Side-chain replacements in a nanobody against a Shewanella CheW-like protein

The target was a CheW-like domain-containing protein from Shewanella.

Target sequence: MIKSMLTKVINLEPRYLGLISVDMDLDAERIIIMDRISGSILNNTLRPQSGISKTIVSKNYTTLNNIIVGIVDDNMTYNCKFIDGIQAELVDANTVDISQ

Starting nanobody, numbered sequentially along the chain: EVQLQASGGGFVQPGGSLRLSCAASGSSFRLWTMGWFRQAPGKEREFVSAISAFDPDKSYYADSVKGRFTISRDNSKNTVYLQMNSLRAEDTATYYCAPGATPNGPGLYDYWGQGTQVTVSS

Predicted structure:
């Protein structure tokens, strides 16, 4: 009885983070995500099979427009494409889906 | 959390035009390929059109709509549009907007909202 009631009542406290979710162009090979002020690299990874890149960042990026997101084309092309001024989505670490 | 609201459907005669709108909530709109699927009763959802987030000139169309439909986006309004011209009876369907709408489909996102009904009938 008590064990069952404790299980039902206990909830995880929220832990907030930022999520950057990106639908990469079909011909993009790599995603690069940067803090535009510091130049810090927040992600530098190959395109996942789904084409959907998900990056967890500090929640501080959910109230700032300080993120640059770039895709790099791989077919002998060196034209990178960037979107500037990105703000991360506020998410709860306990429920966010980060599958790629 | 992202929510998508499609609107602009209606009844139209063959050869007519409609403009669909899809308003997105949330901060991620600028990072998503956005697009349209449609589903007629008894049929599977089919890809209609999509527009790249990273390349504003890069648009995709199903062969059945190429030359008649034009997709566009307005990032300041978090809205994607589908201008449908020269409508035909076979265009009758419920139209859904979705992030990641490519020929491979965006099923992994599961953000599909309610659709908007387009009926083309004489």
């Amino acid at each position: 009885m008590i064990k069952s009631m404790l299980t039902k009542v206990i909830n995880l406290e929220p832990r907030y983070l930022g999520l950057i979710s990106v639908d990469m162009d079909l011909d993009a090979e790599r995603i690069i995500i940067m803090d535009r002020i510091s130049g810090s690299i927040l992600n530098n990874t190959l395109r996942p099979q789904s084409g959907i890149s998900k990056t967890i960042v500090s929640k501080n990026y959910t109230t700032l427009n300080n993120i640059i997101v770039g895709i790099v084309d791989d077919n002998m092309t060196y034209n990178c494409k960037f979107i500037d001024g990105i703000q991360a989505e506020l998410v709860d670490a306990n429920t966010v889906d980060i599958s790629q | 959390e992202v929510q998508l609201q499609a609107s602009g459907g209606g009844f139209v005669q063959p050869g007519g035009s409609l403009r669909l709108s899809c308003a997105a909530s949330g901060s991620s709109f600028r990072l998503w390929t956005m697009g349209w699927f449609r589903q007629a009763p008894g049929k599977e959802r089919e890809f209609v059109s999509a527009i790249s987030a990273f390349d504003p000139d890069k648009s995709y169309y199903a062969d059945s709509v190429k030359g008649r439909f034009t997709i566009s986006r307005d990032n300041s309004k978090n809205t994607v549009y589908l201008q449908m011209n020269s409508l035909r009876a076979e265009d009758t369907a419920t139209y859904y907007c979705a992030p990641g709408a490519t020929p491979n489909g965006p099923g992994l996102y599961d953000y599909w909202g309610q659709g908007t009904q387009v009926t083309v009938s004489s």

All structures and binding effects described here came from computation, not from experiment.

1. Mutant L108F was predicted to preserve target binding. Neither leucine nor phenylalanine at this CDR3 position kept a steady contact with the target, so the larger ring apparently had nothing to add. Elsewhere, binder T33 lost its hydrogen bond to target D23. The starting nanobody remained the parent sequence.

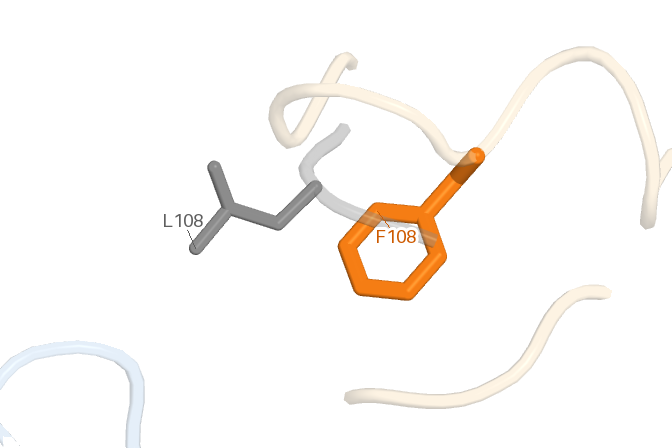
Close-up of L108F with the old binder laid onto the new pose, the old side chain in gray and the new in orange; target residues, otherwise blue, are too distant to appear. In every panel, a dashed line is a polar contact in that particular model; the text follows the consensus of the predictions, so the two can differ.

2. The predicted consequence of S52D/L108I was weakened binding. In CDR2, S52 had hydrogen-bonded to target D25, and aspartate put a negative charge beside that same carboxylate. In CDR3, I108 gained packing against target I52. Charge repulsion probably outweighed the new packing, although neither replacement was tested alone. Both were dropped.

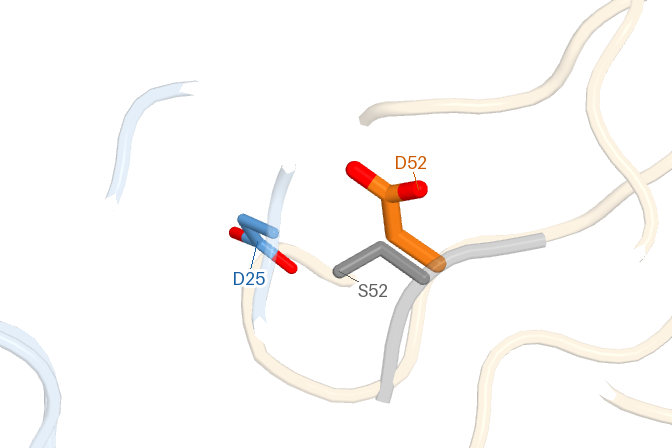
Close-up of S52D with target D25.

3. The bottom line on L31Y was far poorer predicted binding. L31, in CDR1, had nestled among target V22, V69, I83 and I86 while its backbone hydrogen-bonded to that of target D23. With tyrosine, the complex could not be modelled reliably. A long ring with a polar tip was probably a poor match for this aliphatic patch, and leucine stayed.

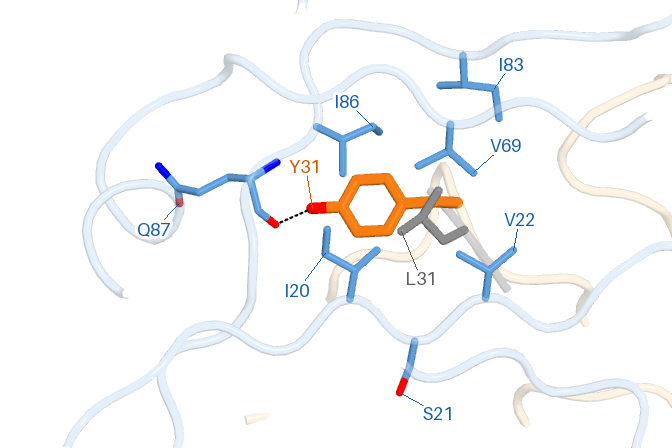
Close-up of L31Y with target I20, S21, V22, V69, I83, I86 and Q87.

4. Mutant L31R showed greatly diminished binding in the prediction. No dependable binding arrangement emerged, so the arginine's contacts could not be read. It plausibly disrupted the leucine's hydrophobic site by bringing in a charge that would be costly to bury. The parent sequence was unchanged.

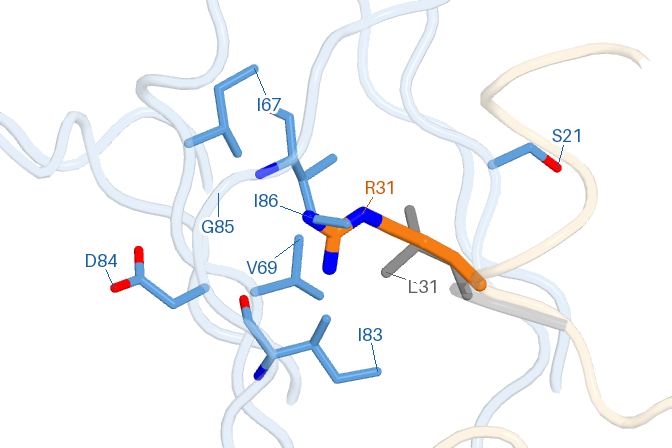
L31R laid onto the earlier design's pose, with target S21, I67, V69, I83, D84, G85 and I86.

5. The consequence of S28N/T33G was strengthened binding in the model. S28 had only grazed target E89, whereas N28 hydrogen-bonded to the backbone of target Q87. Further along CDR1, the hydrogen bond from T33 to target D23 gave way to one from the G33 backbone. Asparagine's longer reach and glycine's small size may both have helped seat the loop, but their shares could not be separated. The double mutant became the parent sequence.

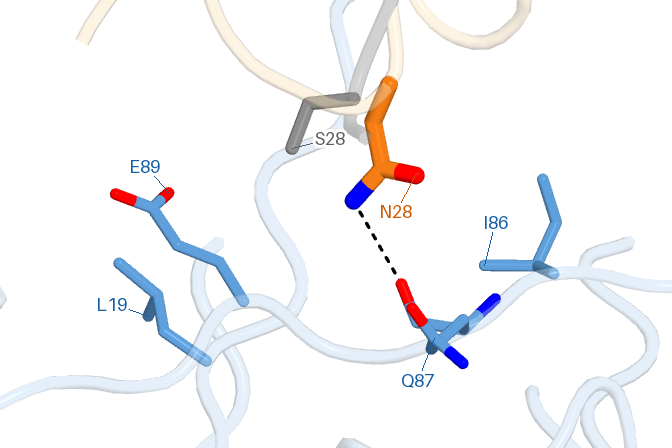
Close-up of S28N with target L19, I86, Q87 and E89.

6. For S27M, the bottom line was improved predicted binding. Serine and methionine alike only brushed target E89, so contacts at this CDR1 position did not explain the gain. Nearby, the binder's N28 backbone gained a hydrogen bond to target E89, and binder R30 settled against target I86. Binder E1 lost its backbone hydrogen bond to target E89, and binder L108 left target I52. M27 was carried forward.

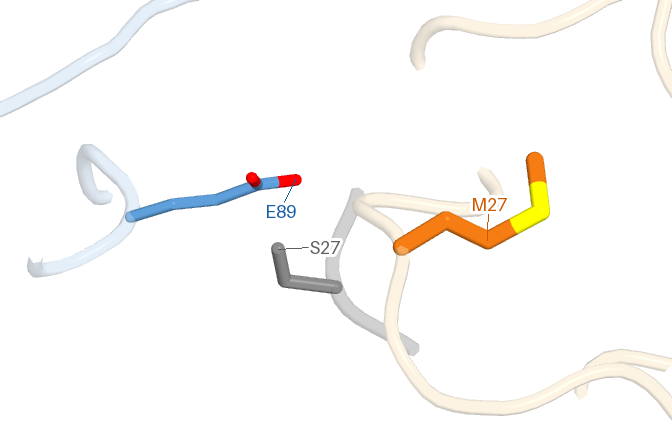
Close-up of S27M with target E89.

7. Mutant F54W was computed to bind about as well as the parent sequence. F54, in CDR2, had rested against target V22, V69, I71, K81 and I83. Tryptophan kept these partners, added target D25 and F82, and hydrogen-bonded to the backbone of target D23. Meanwhile, binder R30 shifted from target I86 to I83, and binder D55 stopped packing against target K81. The site seemed to accommodate the larger ring without net benefit, and F54 was retained.

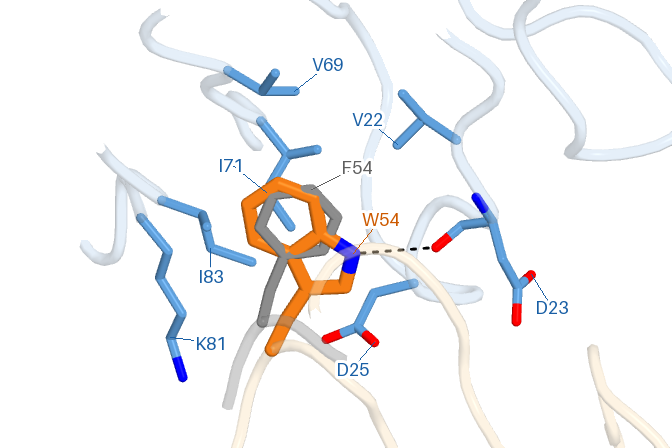
Close-up of F54W with target V22, D23, D25, V69, I71, K81 and I83.

8. The modelled consequence of N28A/G100Y was greatly weakened binding. A28 lost the hydrogen bonds that N28 had made to target Q87 and E89, and binder R30 came away from target I86. In CDR3, G100 had scarcely met target D23, whereas Y100 made a backbone hydrogen bond to it and lay against target D25 and L26. The cost could have come from losing the asparagine, from straining a loop that needed glycine, or from both. Neither replacement was kept.

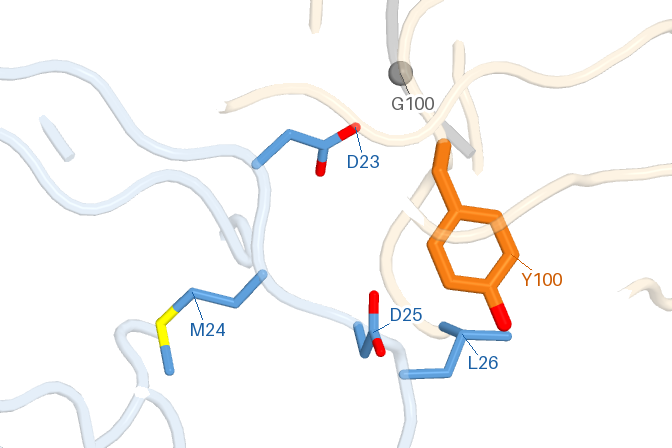
Close-up of G100Y with target D23, M24, D25 and L26.

9. On balance, N28H/A101G left predicted binding unaffected. Histidine maintained the hydrogen bond to the backbone of target Q87 and packed against target A88 and E89, in place of the backbone bond to E89. In CDR3, G101 bonded to target D23 through its backbone as alanine had, an interaction that needs no side chain. Binder Y60 also gained contact with target L26. Histidine seemed a workable stand-in for asparagine, but the parent sequence stood.

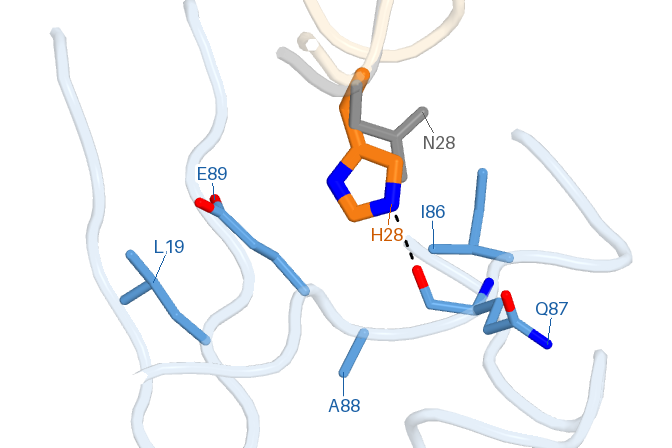
Close-up of N28H with target L19, I86, Q87, A88 and E89.

10. Mutant W32F preserved target binding in the model. W32, in CDR1, had hydrogen-bonded to the backbone of target S21 and covered target S21, D23 and I52. Phenylalanine, which has no ring donor, kept only the packing with S21 and D23. Binder L108 picked up target I52, while binder N28 lost its backbone bond to target E89. An aromatic face appeared to be enough here, though with no gain W32 stayed.

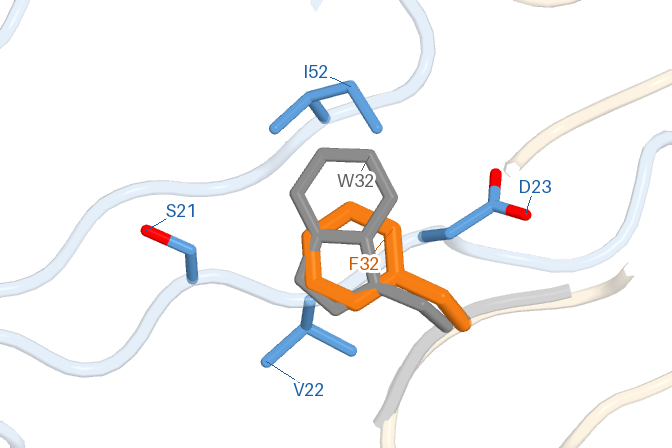
Close-up of W32F with target S21, V22, D23 and I52.

11. The expected consequence of G33K was preserved binding. Lysine retained glycine's backbone hydrogen bond to target D23, added packing and a salt bridge with it, and hydrogen-bonded to the backbone of target M24. Binder L108 gained contact with target I52, but binder N28 lost its bond to target E89 and binder W32 its packing on target S21. Those losses, or the cost of immobilizing a flexible lysine, may have offset the charge pairing. G33 remained.

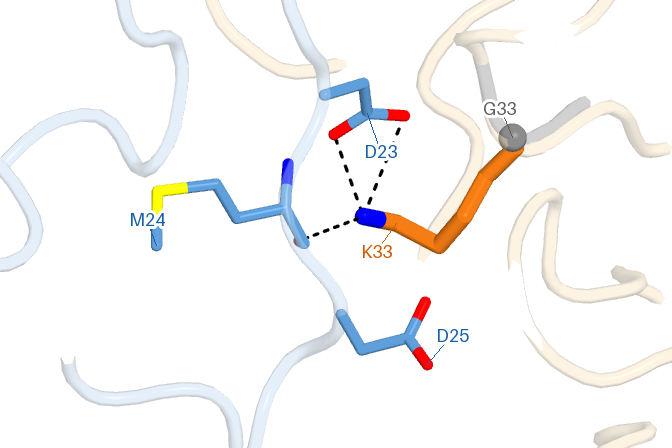
Close-up of G33K with target D23, M24 and D25.

12. The bottom line on Y109R was essentially unchanged predicted binding. The CDR3 tyrosine had leaned on target I52, whereas arginine found no lasting partner. Binder P106 gained packing with target S50, so the tyrosine's contact was probably either minor or compensated. The replacement was not adopted.

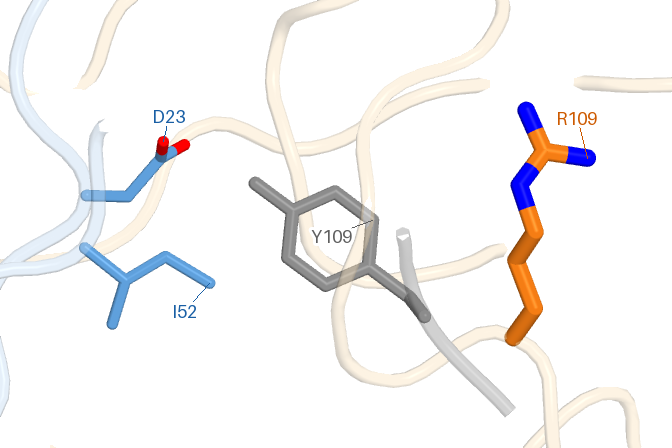
Close-up of Y109R with target D23 and I52.

13. Mutant N28S/G33T was predicted to have sharply diminished binding. It restored the starting residues at both positions while keeping M27. In the parent sequence, N28 had hydrogen-bonded to target Q87 and E89, and G33 to target D23, but the mutant could not be placed on the target with confidence. This supported the value of the N28/G33 pair without showing which mattered more, and both were retained.

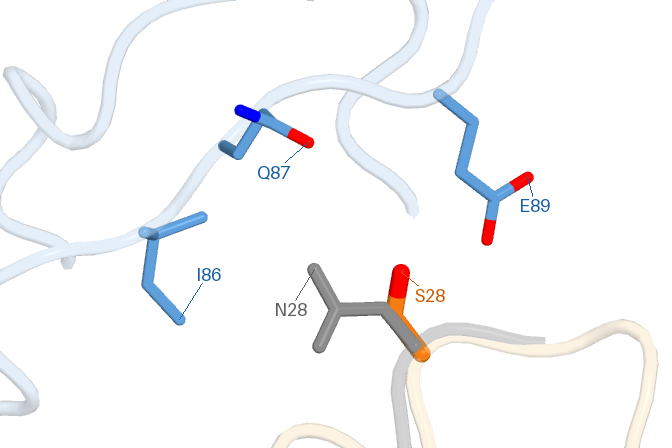
N28S laid onto the earlier design's pose, with target I86, Q87 and E89.

14. The computed consequence of S52P was strengthened binding. Proline gave up serine's hydrogen bond to target D25 and packed against that residue instead, while the backbones of binder A53 and F54 gained hydrogen bonds to it. The rigid ring may have shaped CDR2 so that its backbone amides faced the carboxylate. Binder R30 moved from target I86 to I83, binder N28 lost its bond to target E89, and binder D55 lost a salt bridge with target K81. P52 joined the parent sequence.

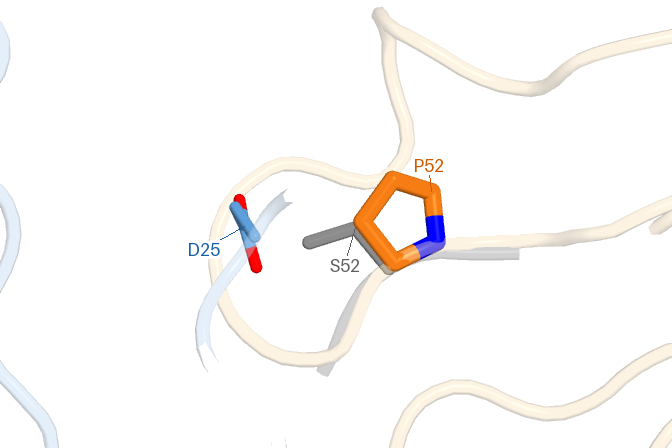
Close-up of S52P with target D25.

15. For F54Y, the bottom line was far poorer modelled binding. F54 had packed against target V22, D25, V69, I71, K81 and I83, with its backbone bonded to D25. The tyrosine mutant yielded no trustworthy complex. Since tryptophan had been tolerated, albeit before P52 arrived, bulk alone seemed a less likely cause than a hydroxyl at the ring's tip in a largely nonpolar site. F54 stayed.

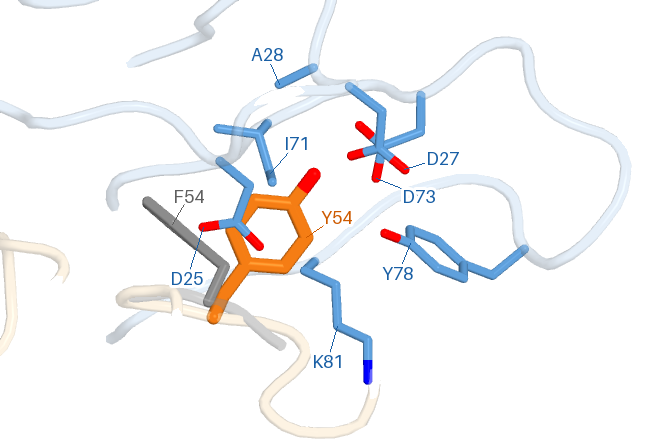
F54Y laid onto the earlier design's pose, with target D25, D27, A28, I71, D73, Y78 and K81.

16. Mutant L31F had greatly diminished predicted binding. Phenylalanine kept the leucine's packing partners and its backbone bond to target D23, and also reached target I20 and S21. However, binder N28 and R30 lost their hydrogen bonds to the backbones of target Q87 and D84, respectively. The ring may have displaced CDR1, which, together with the tyrosine and arginine results, suggested that this site selected for size and shape. L31 was retained.

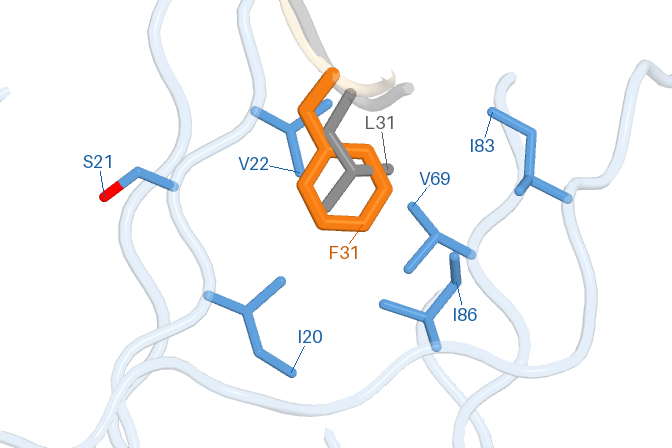
Close-up of L31F with target I20, S21, V22, V69, I83 and I86.

17. The predicted consequence of D55N was preserved binding. This CDR2 residue kept its backbone hydrogen bond to target D25 and exchanged packing on target K81 for a side-chain hydrogen bond to D25. An amide can donate to a carboxylate, but the trade appeared to be even, and the parent sequence kept D55.

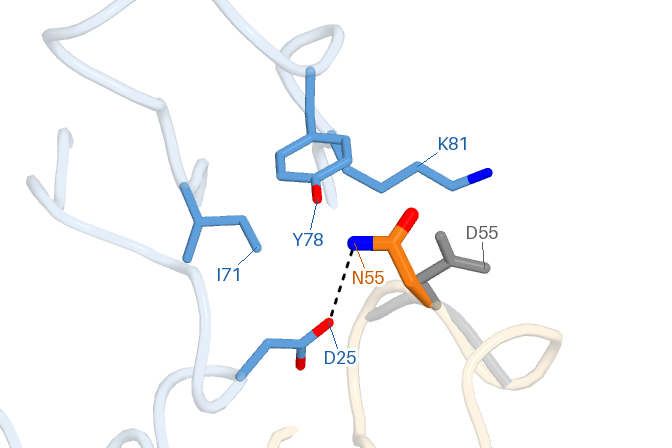
Close-up of D55N with target D25, I71, Y78 and K81.

The best design carried S27M/S28N/T33G/S52P. It was predicted to bind far better than the starting nanobody, and its interface was modelled with confidence.

Final sequence: EVQLQASGGGFVQPGGSLRLSCAASGMNFRLWGMGWFRQAPGKEREFVSAIPAFDPDKSYYADSVKGRFTISRDNSKNTVYLQMNSLRAEDTATYYCAPGATPNGPGLYDYWGQGTQVTVSS

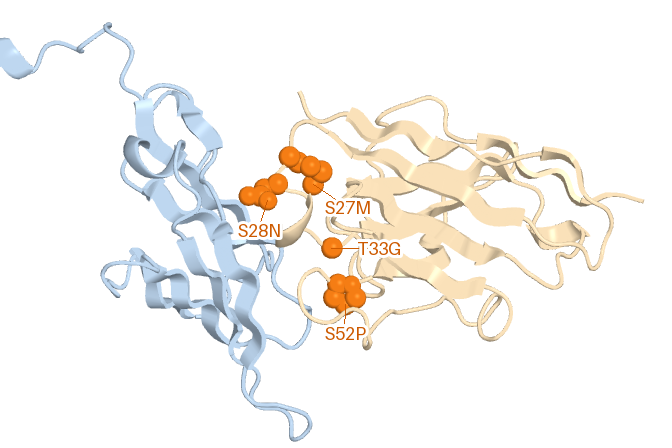
The whole final complex, with the target in pale blue, the binder in pale orange and the side chains that differ from the start as orange spheres.

The predictions favored an interface carried by CDR1 and CDR2, with binder L31 and F54 covering the hydrophobic strand surface around target V22, V69 and I83. Position 31 did best with leucine, while position 54 accepted phenylalanine or tryptophan, as did position 32 beside target S21 and D23.

Around that core, the models favored hydrogen bonds involving backbone. Binder N28 and R30 reached the main chain of target Q87 and D84, and histidine appeared acceptable at 28. Glycine or lysine at binder position 33 offered its backbone to target D23, and with proline at 52, the backbone of binder residues 53 to 55 engaged target D25. Binder K58 paired with target D27 and binder Y60 lay against target L26, though neither was varied. Methionine was favored at binder position 27 for no evident structural reason, while single replacements at 108 and 109 made little difference.

The predictions argued against larger or charged residues at binder position 31 and against tyrosine at 54. On the less direct evidence of double mutants, they also disfavored an acid at 52, alanine at 28 combined with tyrosine at 100, and a return to S28 and T33. Extra contacts alone were no guarantee of better predicted binding, particularly when the hydrogen bonds of CDR1 were lost in exchange.